An arginine on a short helix is the most distinctive residue of this site, with aromatic rings and hydrogen-bonding groups from an antibody gathered around it. It belongs to a RING-type domain-containing protein from a fungus classed as Agaricomycetes incertae sedis.

The target sequence: MVQDILGPASPGAQGGAAPAGGADDEAATALQGRIEMQRRRVTKDGRVKLKLTLLGAVVDKCGICLSQFKDRDEAMLGPKCQHAYHDRCLRRWLAMNRTCPICREALSLGEE

The starting antibody Fv: VH: EVKLVESEGGLVQPGSSMKFSCTASGFTFSDYWMAWVRQVPGKGLEWVANINPISTIIDYLDSLKSRFIISRDNAKNILYLQMSSLKSEDTATYYCARDDFEEGLLYWGQGTTLTVSS VL: DIVMTQSQKFMSTSVGDRVSVTCKASQNIGDFFAWYQQKPGQSPKALIYSATTRNSGVPDRFTGSGSGTDFTLTINNVQSEDLAYFCQQSLGLRYTFGGGTKLEIK

Here is the predicted structure of the unmutated complex.
């Protein structure tokens, strides 16, 4: 089994997993974490397969700058949509916007 | 070597349209946000527009968004600026720039001059 | 939009001097702030990013300081090629620049 390194979920993938949000008036708060790079296994030809996670979710690229995450990057995750961003990229976006850049769900940094 | 080369500028009449292109080389163009910035001689710089690597995030200076369209062709490594309903205040040197996010607008073209005059 | 104000359009100085160029933001922008240098006939050059960090190849005679709304570029040992400096906010991915400060070298 080869572990894929995957980016943020596609725009359509969020459709299946809305948490119990109800009539919440408030934008969801982005979850801050640090990228973990895990060595999954060595393939038959000796290569190490790598997996990047943010707060347990498999991630690949920042949804704003589109650069691949590196181990130990500071990053943020949309709590409902699971889209992932570098910490500074999302802070720049949310300074003038109130939504996830990918799925447009309401999103905030919480307390300023 | 990173290189950005704007297309030739020109003299146009008010109300005209014009399209600038910026040809990129020396880097993977499709990995970077790109921007247009303009400068009236003897005055400051004015950000015009930016566009992310895959054209899903685009923004403009508010006063220009009804008349200017930024776009890119990642297969050809070209950034574009389509300008319509041109006015005398659009007279400026226009720069294509690569946005390196943390490091800022790190690489700039040499600029191309648009003159809007009767 | 966030307005960036450089109140001194021109500053007189001499080679070897120490000068400070100031810039004020119309709102708190944290450290999402940069300095650019422009020489005559050339495109702008990115000098300082994140308010205080020099870009690669920038001499240590350039020092950025400040955060929030008040920012300063300190230039030690002014040289004859030091001409114009522009501040820039980078918050919200919508950039605005200050009007610029030109050094007049005597």
């Amino acid at each position: 089994m080869v572990q894929d390194i995957l980016g943020p979920a596609s725009p359509g993938a969020q459709g299946g997993a809305a948490p119990a949000g109800g009539a919440d008036d408030e934008a969801a708060t982005a979850l801050q974490g640090r990228i973990e790079m895990q060595r999954r296994r060595v393939t038959k030809d000796g290569r190490v397969k790598l997996k990047l996670t943010l707060l347990g979710a498999v991630v690949d690229k920042c949804g704003i700058c589109l650069s691949q995450f590196k181990d130990r990057d500071e990053a943020m995750l949309g709590p409902k949509c699971q889209h992932a961003y570098h910490d500074r990229c999302l802070r720049r976006w949310l300074a003038m916007n109130r939504t996830c850049p990918i799925c447009r769900e309401a999103l905030s940094l919480g307390e300023e | 070597e990173v290189k950005l080369v704007e297309s030739e500028g020109g003299l146009v009449q008010p109300g005209s349209s014009m399209k600038f292109s910026c040809t990129a080389s020396g880097f993977t163009f499709s990995d970077y946000w790109m921007a247009w910035v303009r400068q009236v001689p003897g005055k400051g710089l004015e950000w015009v527009a930016n566009i992310n690597p895959i054209s899903t995030i685009i923004d403009y200076l508010d006063s220009l968004k009804s008349r200017f369209i930024i776009s890119r062709d990642n297969a050809k490594n070209i950034l574009y600026l389509q300008m319509s309903s041109l006015k005398s205040e659009d007279t400026a040197t226009y720069y294509c720039a690569r946005d390196d996010f943390e490091e800022g607008l790190l690489y700039w073209g040499q600029g191309t001059t648009l003159t809007v005059s009767s | 939009d966030i307005v960036m104000t450089q109140s001194q359009k021109f500053m007189s100085t001499s080679v070897g001097d120490r000068v400070s160029v100031t810039c004020k933001a119309s709102q708190n922008i944290g450290d999402f702030f940069a300095w650019y240098q422009q020489k005559p006939g050339q495109s702008p050059k990115a000098l300082i990013y994140s308010a205080t960090t020099r870009n690669s190849g920038v001499p240590d005679r350039f020092t950025g300081s400040g955060s929030g709304t008040d920012f300063t570029l300190t230039i030690n040992n002014v040289q004859s090629e030091d001409l114009a400096y522009f501040c820039q906010q980078s918050l919200g991915l919508r950039y605005t620049f200050g009007g610029g400060t030109k050094l007049e070298i005597k």

Every structure and binding verdict here comes from computation, not experiment. Numbering runs sequentially along each chain, with no antibody scheme applied.

That arginine is the target's Arg92. At the start, it hydrogen-bonds to light-chain Ser90, Gly92 and Tyr95, while heavy-chain Phe101 and light-chain Phe32 and Leu93 lie against it. Nearby, the target's Arg88 forms salt bridges with heavy-chain Glu102 and light-chain Asp31. The heavy chain also covers Trp93 on the helix and a target loop carrying Ile64, Cys65 and Leu66. Each variant is built on the current lead, initially this starting design, and compared with it.

## Heavy-chain 52 and light-chain 92

Q: What happens with heavy-chain Asn52Phe plus light-chain Gly92Gln?

A: The variant is far less likely to bind, by the model. Asn52 only grazes the target's Ile64, while Gly92 makes a backbone-to-backbone hydrogen bond with Arg92. After the change, no pose is reliable. A side chain replacing glycine might disturb that close approach, but the new ring could also be responsible.

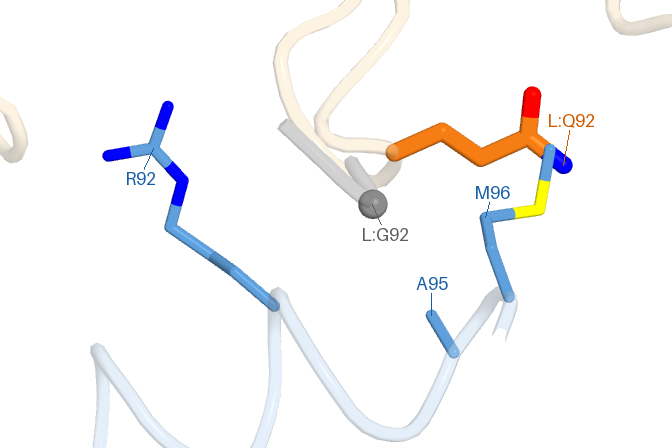
Light-chain Gly92Gln is laid onto the earlier pose, with the old side chain gray, the new one orange, and target Arg92, Ala95 and Met96 blue. Dashes in these pictures mark polar contacts in a single prediction; the text counts only contacts that most of the models share.

## Two positions in CDR-L3

Q: How do light-chain Ser90Gln and Gly92Asp fare together?

A: They are predicted to be strongly deleterious. Both original residues hold the target's Arg92 through their backbones, and the variant cannot be placed with confidence. Although aspartate suits arginine in charge, larger side chains may distort this loop.

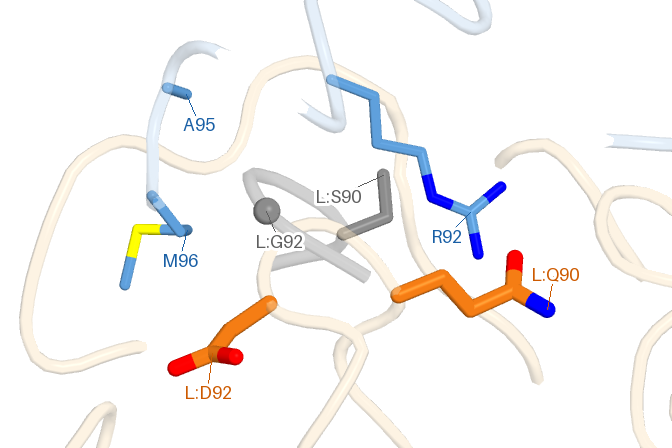
Light-chain Gly92Asp and Ser90Gln appear with target Arg92, Ala95 and Met96.

## Heavy-chain 54 and light-chain 32

Q: What about heavy-chain Ile54Thr with light-chain Phe32Ile?

A: By the model, binding becomes much less likely. Ile54 rests on the target's Leu66, and Phe32 on Arg88 and Arg92; the variant has no dependable pose. Aromatic faces make good partners for arginine, so losing the ring is a plausible cause, though neither replacement is tested alone.

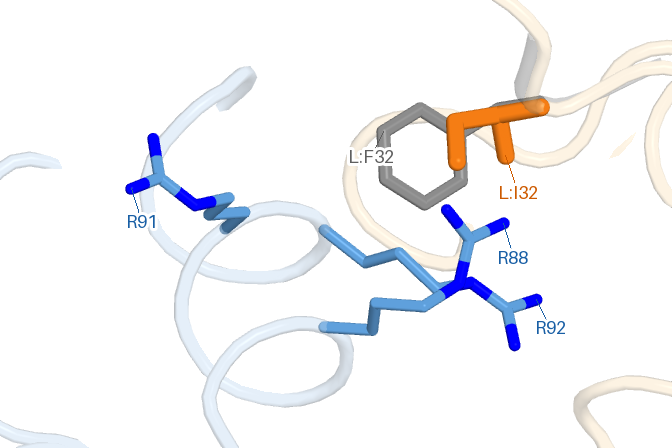
Light-chain Phe32Ile is laid onto the earlier pose beside target Arg88, Arg91 and Arg92.

## Heavy-chain 57 and 59

Q: What do heavy-chain Ile57Leu and Asp59Met do?

A: The pair is predicted to be beneficial, and the variant becomes the current lead. In CDR-H2, Leu57 keeps isoleucine's contact with the target's Trp93, and Met59 joins it, where aspartate had no lasting partner. Flexible, nonpolar methionine suits an indole ring, but the credit belongs to the pair.

The pose also moves. Light-chain Leu93 reaches Trp93 and light-chain Ile2 meets Met96, while heavy-chain Phe101 leaves Arg92 and light-chain Ser50 loses its hydrogen bond to Arg88. Light-chain Ser90 now bonds to Arg92 through its side chain instead of its backbone.

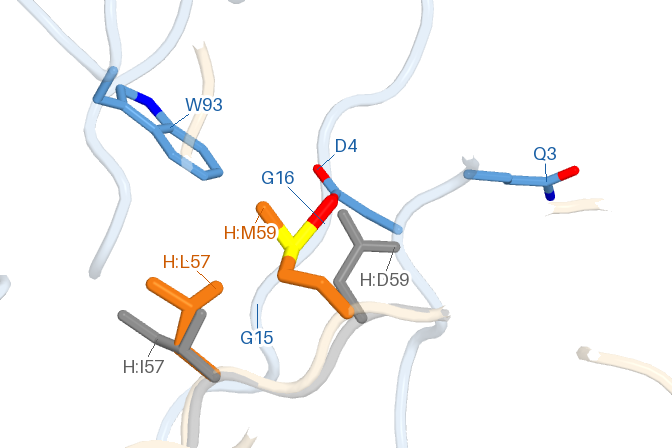
Heavy-chain Ile57Leu and Asp59Met are shown near target Trp93, Gln3 and Asp4, with the old binder laid onto the new pose.

## Light-chain 91

Q: What is the effect of light-chain Leu91Asn?

A: It is predicted to be neutral, so Leu91 stays. Asparagine touches the target's Ala95 and Met96 just as leucine does, suggesting that this spot tolerates polarity. Elsewhere, light-chain Phe32 gains contact with Arg91 and heavy-chain Met59 slips off Trp93.

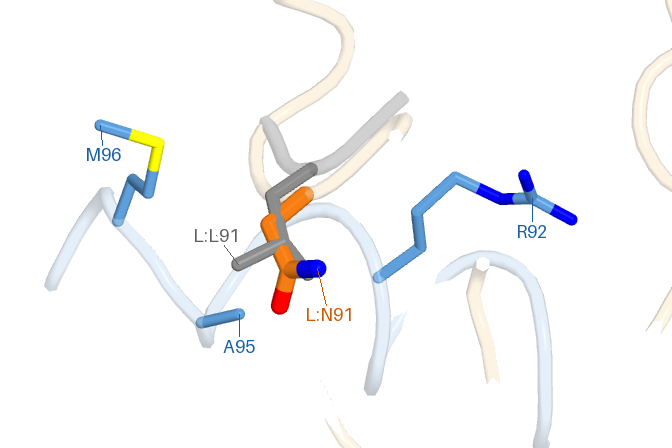
Light-chain Leu91Asn sits by target Arg92, Ala95 and Met96.

## Threonine at heavy-chain 52

Q: How does heavy-chain Asn52Thr compare?

A: This variant is much less likely to bind, by the model. Asparagine now just brushes the target's Leu66, whereas threonine makes no stable contact. Heavy-chain Ile54 also loses Leu66, although heavy-chain Leu57 and Ile58 pick up the target's Asp4 and Ile5. The short, branched side chain may seat CDR-H2 poorly against the target loop.

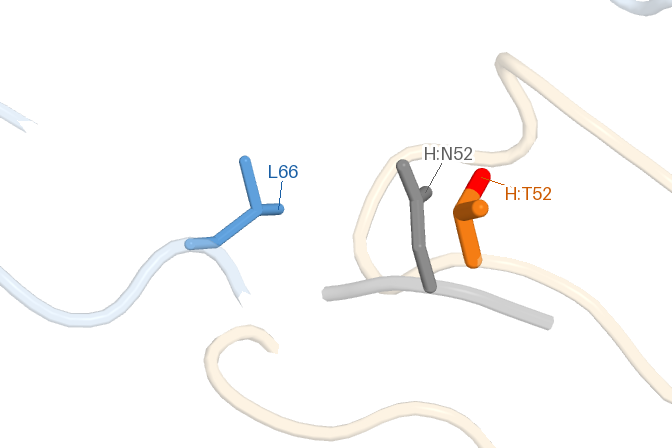
Heavy-chain Asn52Thr is shown with target Leu66.

## Light-chain 31 and 90

Q: What follows from light-chain Asp31Leu and Ser90Thr?

A: The combination is predicted to be highly deleterious. Asp31 forms a salt bridge with the target's Arg88, and Ser90 hydrogen-bonds to Arg92. No trustworthy pose emerges once they are replaced. Leucine cannot pair with a charge and threonine adds a potentially crowding methyl group, so either could matter.

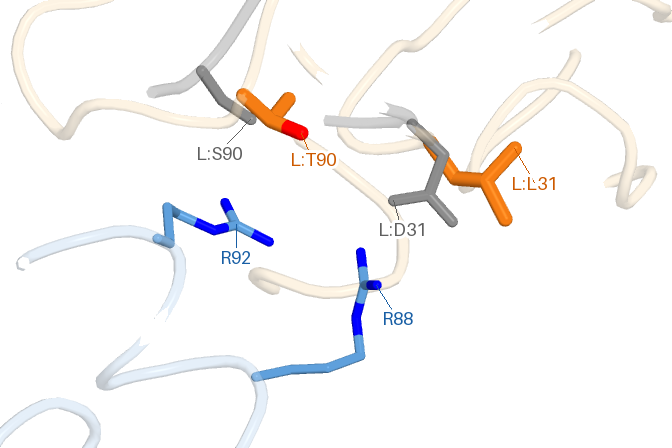
Light-chain Asp31Leu and Ser90Thr are laid onto the earlier pose near target Arg88 and Arg92.

## Tryptophan at light-chain 90

Q: What does light-chain Ser90Trp do alone?

A: It makes binding less likely, by the model. Tryptophan lies against the target's Arg92 and bonds to it through the backbone, but serine's side-chain hydrogen bond is gone. Heavy-chain Met59 also leaves Trp93. The ring's bulk may cost more in overall fit than its new contact returns.

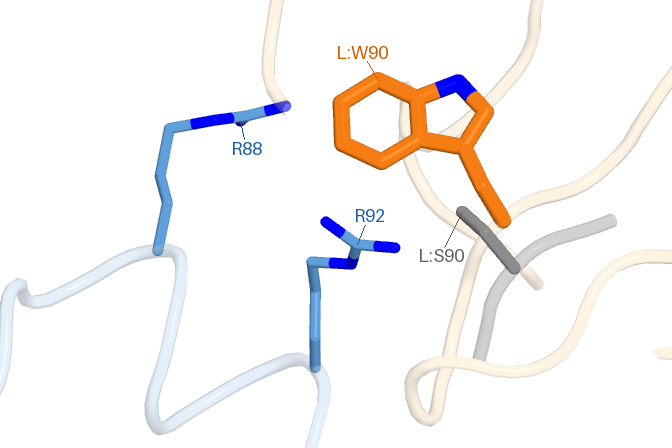
Light-chain Ser90Trp appears beside target Arg88 and Arg92.

## Heavy-chain 52 and light-chain 94

Q: How does heavy-chain Asn52Gln fare with light-chain Arg94Thr?

A: The variant is more likely to bind, by the model, and takes over as the current lead. Where asparagine skims the target's Leu66, glutamine settles against it and hydrogen-bonds to the backbone of Gly63 and Ile64. One extra methylene seems to bring the amide within reach. Arg94 hardly meets the target's Ala17 and Thr94 has no consistent partner, but its contribution cannot be separated.

As the pose adjusts, light-chain Leu93 gains Ile64, light-chain Tyr95 bonds to Arg92, and light-chain Ser90 returns to a backbone bond with that arginine.

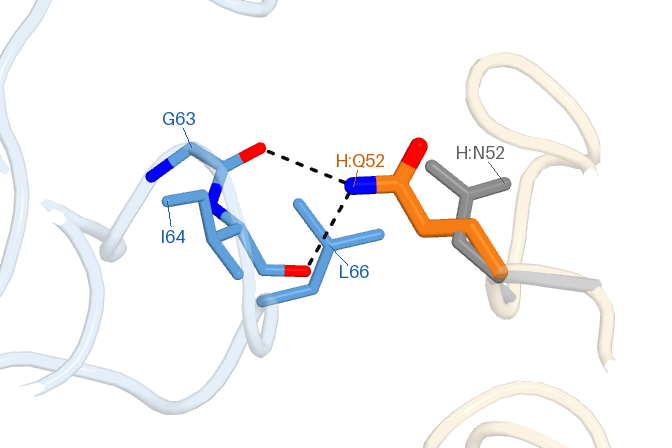
Heavy-chain Asn52Gln is shown with target Gly63, Ile64 and Leu66, with the old binder laid onto the new pose.

## Heavy-chain 53

Q: What happens with heavy-chain Pro53Tyr?

A: The replacement is predicted to be deleterious. Both residues contact the target's Leu66, and light-chain Ser50 even regains its bond to Arg88, so the contacts do not explain the result. Proline may help hold CDR-H2 in shape.

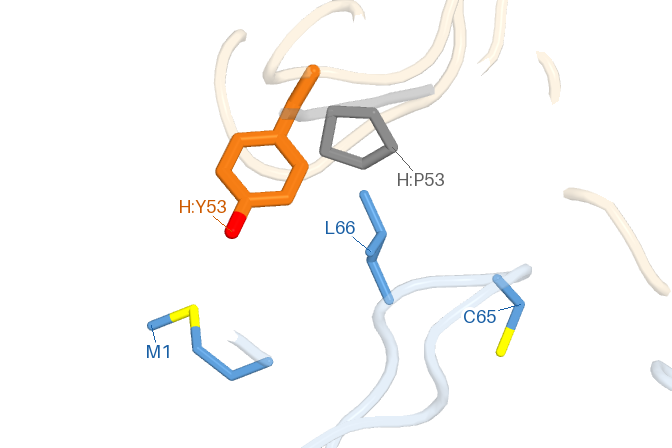
Heavy-chain Pro53Tyr appears with target Met1, Cys65 and Leu66.

## Heavy-chain 33 and 54

Q: What about heavy-chain Trp33Ile together with Ile54Trp?

A: Binding is far less likely, by the model. Trp33 covers the target's Ile64 and Cys65 and hydrogen-bonds to the Ile64 backbone. Isoleucine, smaller and without a side-chain donor, only grazes Ile64 and Leu66. Trp54 loses the Leu66 contact, and heavy-chain Gln52 lets go of Gly63. Light-chain Ser50 gains a bond to Arg88, but the two replacements appear to loosen the hold on the target loop.

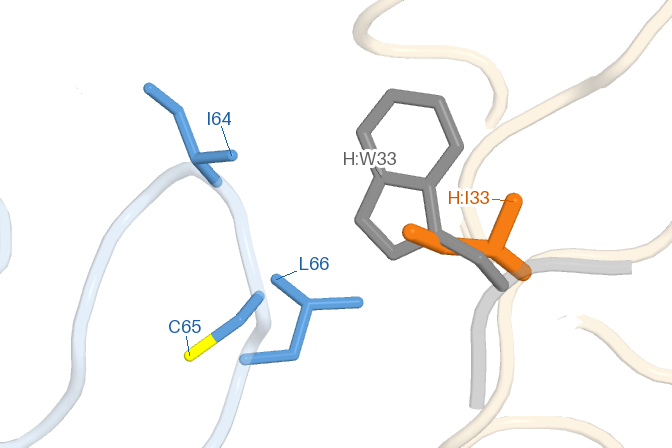
Heavy-chain Trp33Ile is shown against target Ile64, Cys65 and Leu66.

## Tyrosine at heavy-chain 52

Q: How does heavy-chain Gln52Tyr fare?

A: It is predicted to be strongly deleterious. Tyrosine keeps the target's Leu66 and the Gly63 backbone bond but loses the bond to Ile64, and heavy-chain Ile54 comes off Leu66. A rigid ring probably fits this loop less well than a slender, flexible amide.

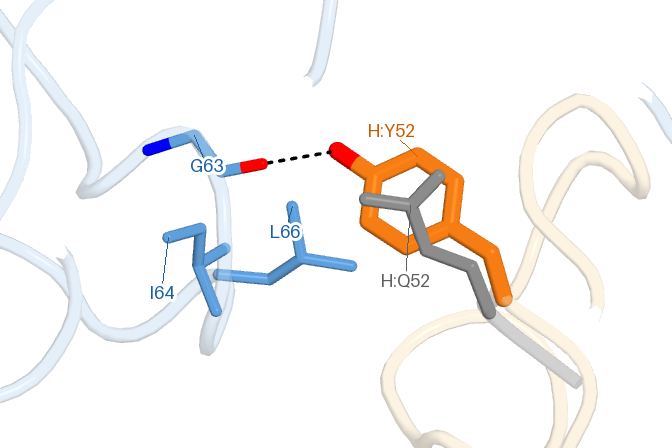
Heavy-chain Gln52Tyr is shown with target Gly63, Ile64 and Leu66, with the old binder laid onto the new pose.

## Heavy-chain 103

Q: What does heavy-chain Glu103Phe change?

A: The variant is about as likely to bind, by the model, and is not kept. Neither side chain at this CDR-H3 position engages the target steadily. Neighboring Glu102 loses its packing and salt bridge with the target's Arg88, which suggests that this pairing is dispensable here.

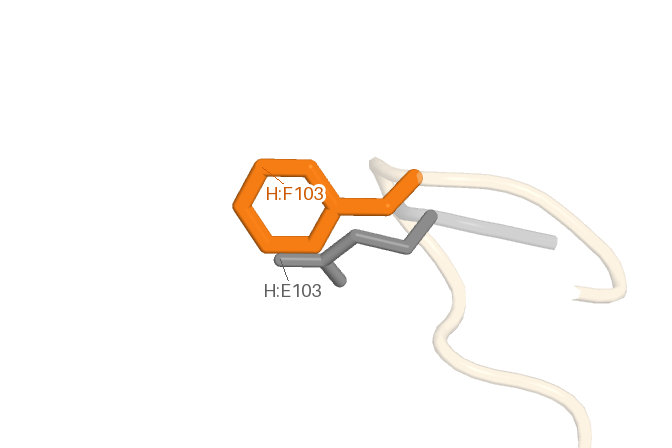
Heavy-chain Glu103Phe has no target residue close enough to draw.

## Heavy-chain 101 and light-chain 90

Q: What comes of heavy-chain Phe101Asp with light-chain Ser90Tyr?

A: Together they are predicted to be severely deleterious. In the current lead, Phe101 spans the target's Ile64, Cys65, Cys89 and Arg92; aspartate offers only a salt bridge to Arg92. Tyr90 keeps serine's backbone bond and leans on the same arginine, while light-chain Tyr95 loses its bond there and light-chain Leu91 leaves Met96. Lost nonpolar packing is a likely cause, but bulk at position 90 may contribute too.

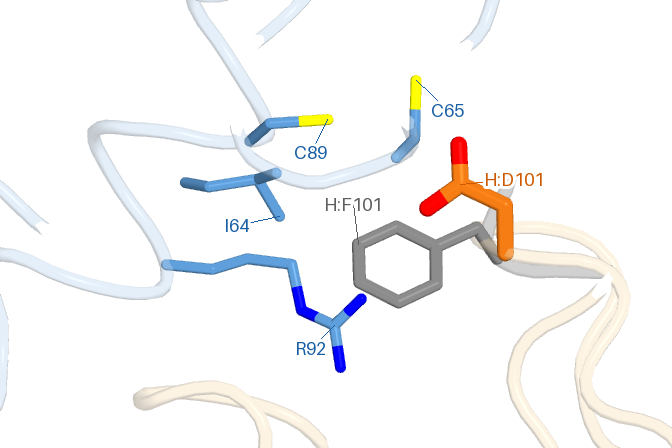
Heavy-chain Phe101Asp is shown among target Ile64, Cys65, Cys89 and Arg92.

## Asparagine at heavy-chain 54

Q: What is the effect of heavy-chain Ile54Asn?

A: It is predicted to be beneficial, giving a new current lead. Asparagine touches the target's Leu66 as isoleucine does, and the pose shifts with no contacts gained or lost to explain the result. Asparagine often suits turns, so it may favor the shape of CDR-H2.

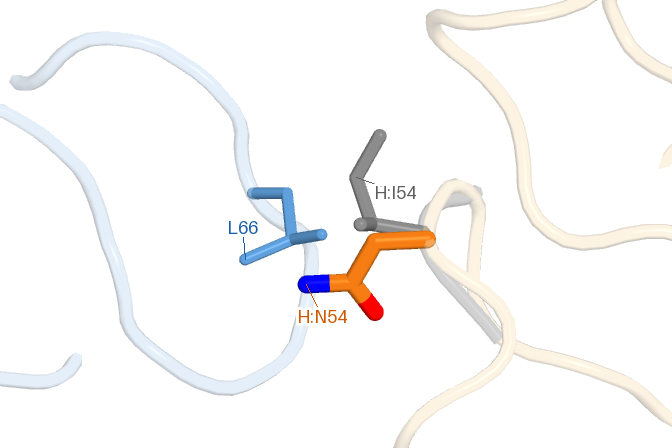
Heavy-chain Ile54Asn is shown by target Leu66, with the old binder laid onto the new pose.

## Heavy-chain 103 alongside Asn54

Q: How does heavy-chain Glu103Phe behave in this background?

A: Again it is predicted to be neutral, and Glu103 stays. The pose moves, but neither glutamate nor phenylalanine finds a lasting partner on the target.

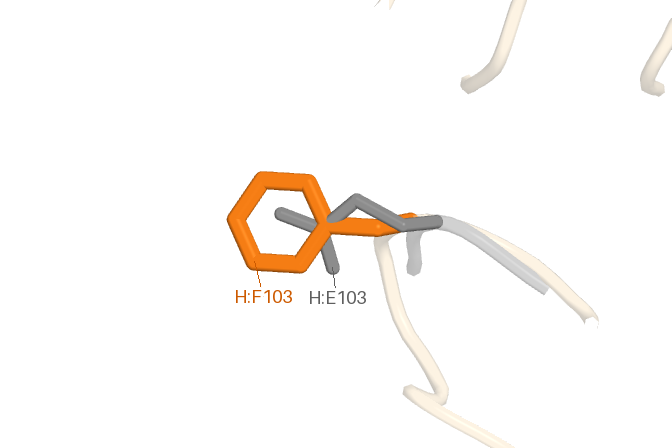
Heavy-chain Glu103Phe is drawn with no target residue in range.

## What the target wants

The best design carries heavy-chain Asn52Gln, Ile54Asn, Ile57Leu and Asp59Met, plus light-chain Arg94Thr. By the model, it is far more likely to bind than the start, and its predicted interface is confident. It also contacts the target's N-terminus: heavy-chain Asp62 meets Met1 and Gln3, heavy-chain Lys65 meets Gln3, and light-chain Thr94 meets Val2.

Its sequence: VH: EVKLVESEGGLVQPGSSMKFSCTASGFTFSDYWMAWVRQVPGKGLEWVANIQPNSTLIMYLDSLKSRFIISRDNAKNILYLQMSSLKSEDTATYYCARDDFEEGLLYWGQGTTLTVSS VL: DIVMTQSQKFMSTSVGDRVSVTCKASQNIGDFFAWYQQKPGQSPKALIYSATTRNSGVPDRFTGSGSGTDFTLTINNVQSEDLAYFCQQSLGLTYTFGGGTKLEIK

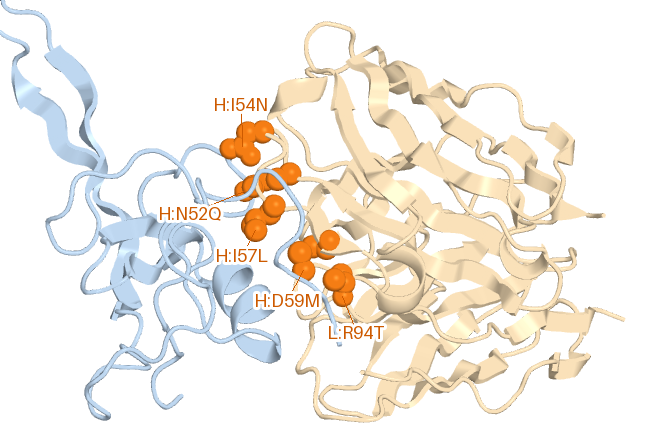
The final complex shows the target in pale blue and the binder in pale orange, with side chains that differ from the start as orange spheres.

Along the target loop from Gly63 to Leu66, the predictions favor side chains that both pack and hydrogen-bond to backbone: heavy-chain Trp33 and Gln52, supported by Pro53 and Asn54. At the target's Trp93, they favor nonpolar cover from heavy-chain Leu57 and Met59.

Around the target's Arg92, they favor keeping aromatic heavy-chain Phe101 and light-chain Phe32, along with small light-chain Ser90 and Gly92. Acidic light-chain Asp31 remains the partner to keep for Arg88. Of these, only Ser90 is changed alone, so the case for the others is less certain.

Light-chain 91 and heavy-chain 103 tolerate the replacements tried. The predictions discourage threonine or tyrosine at heavy-chain 52, tyrosine at heavy-chain 53, and bulk at light-chain 90, even when it adds a contact with the arginine.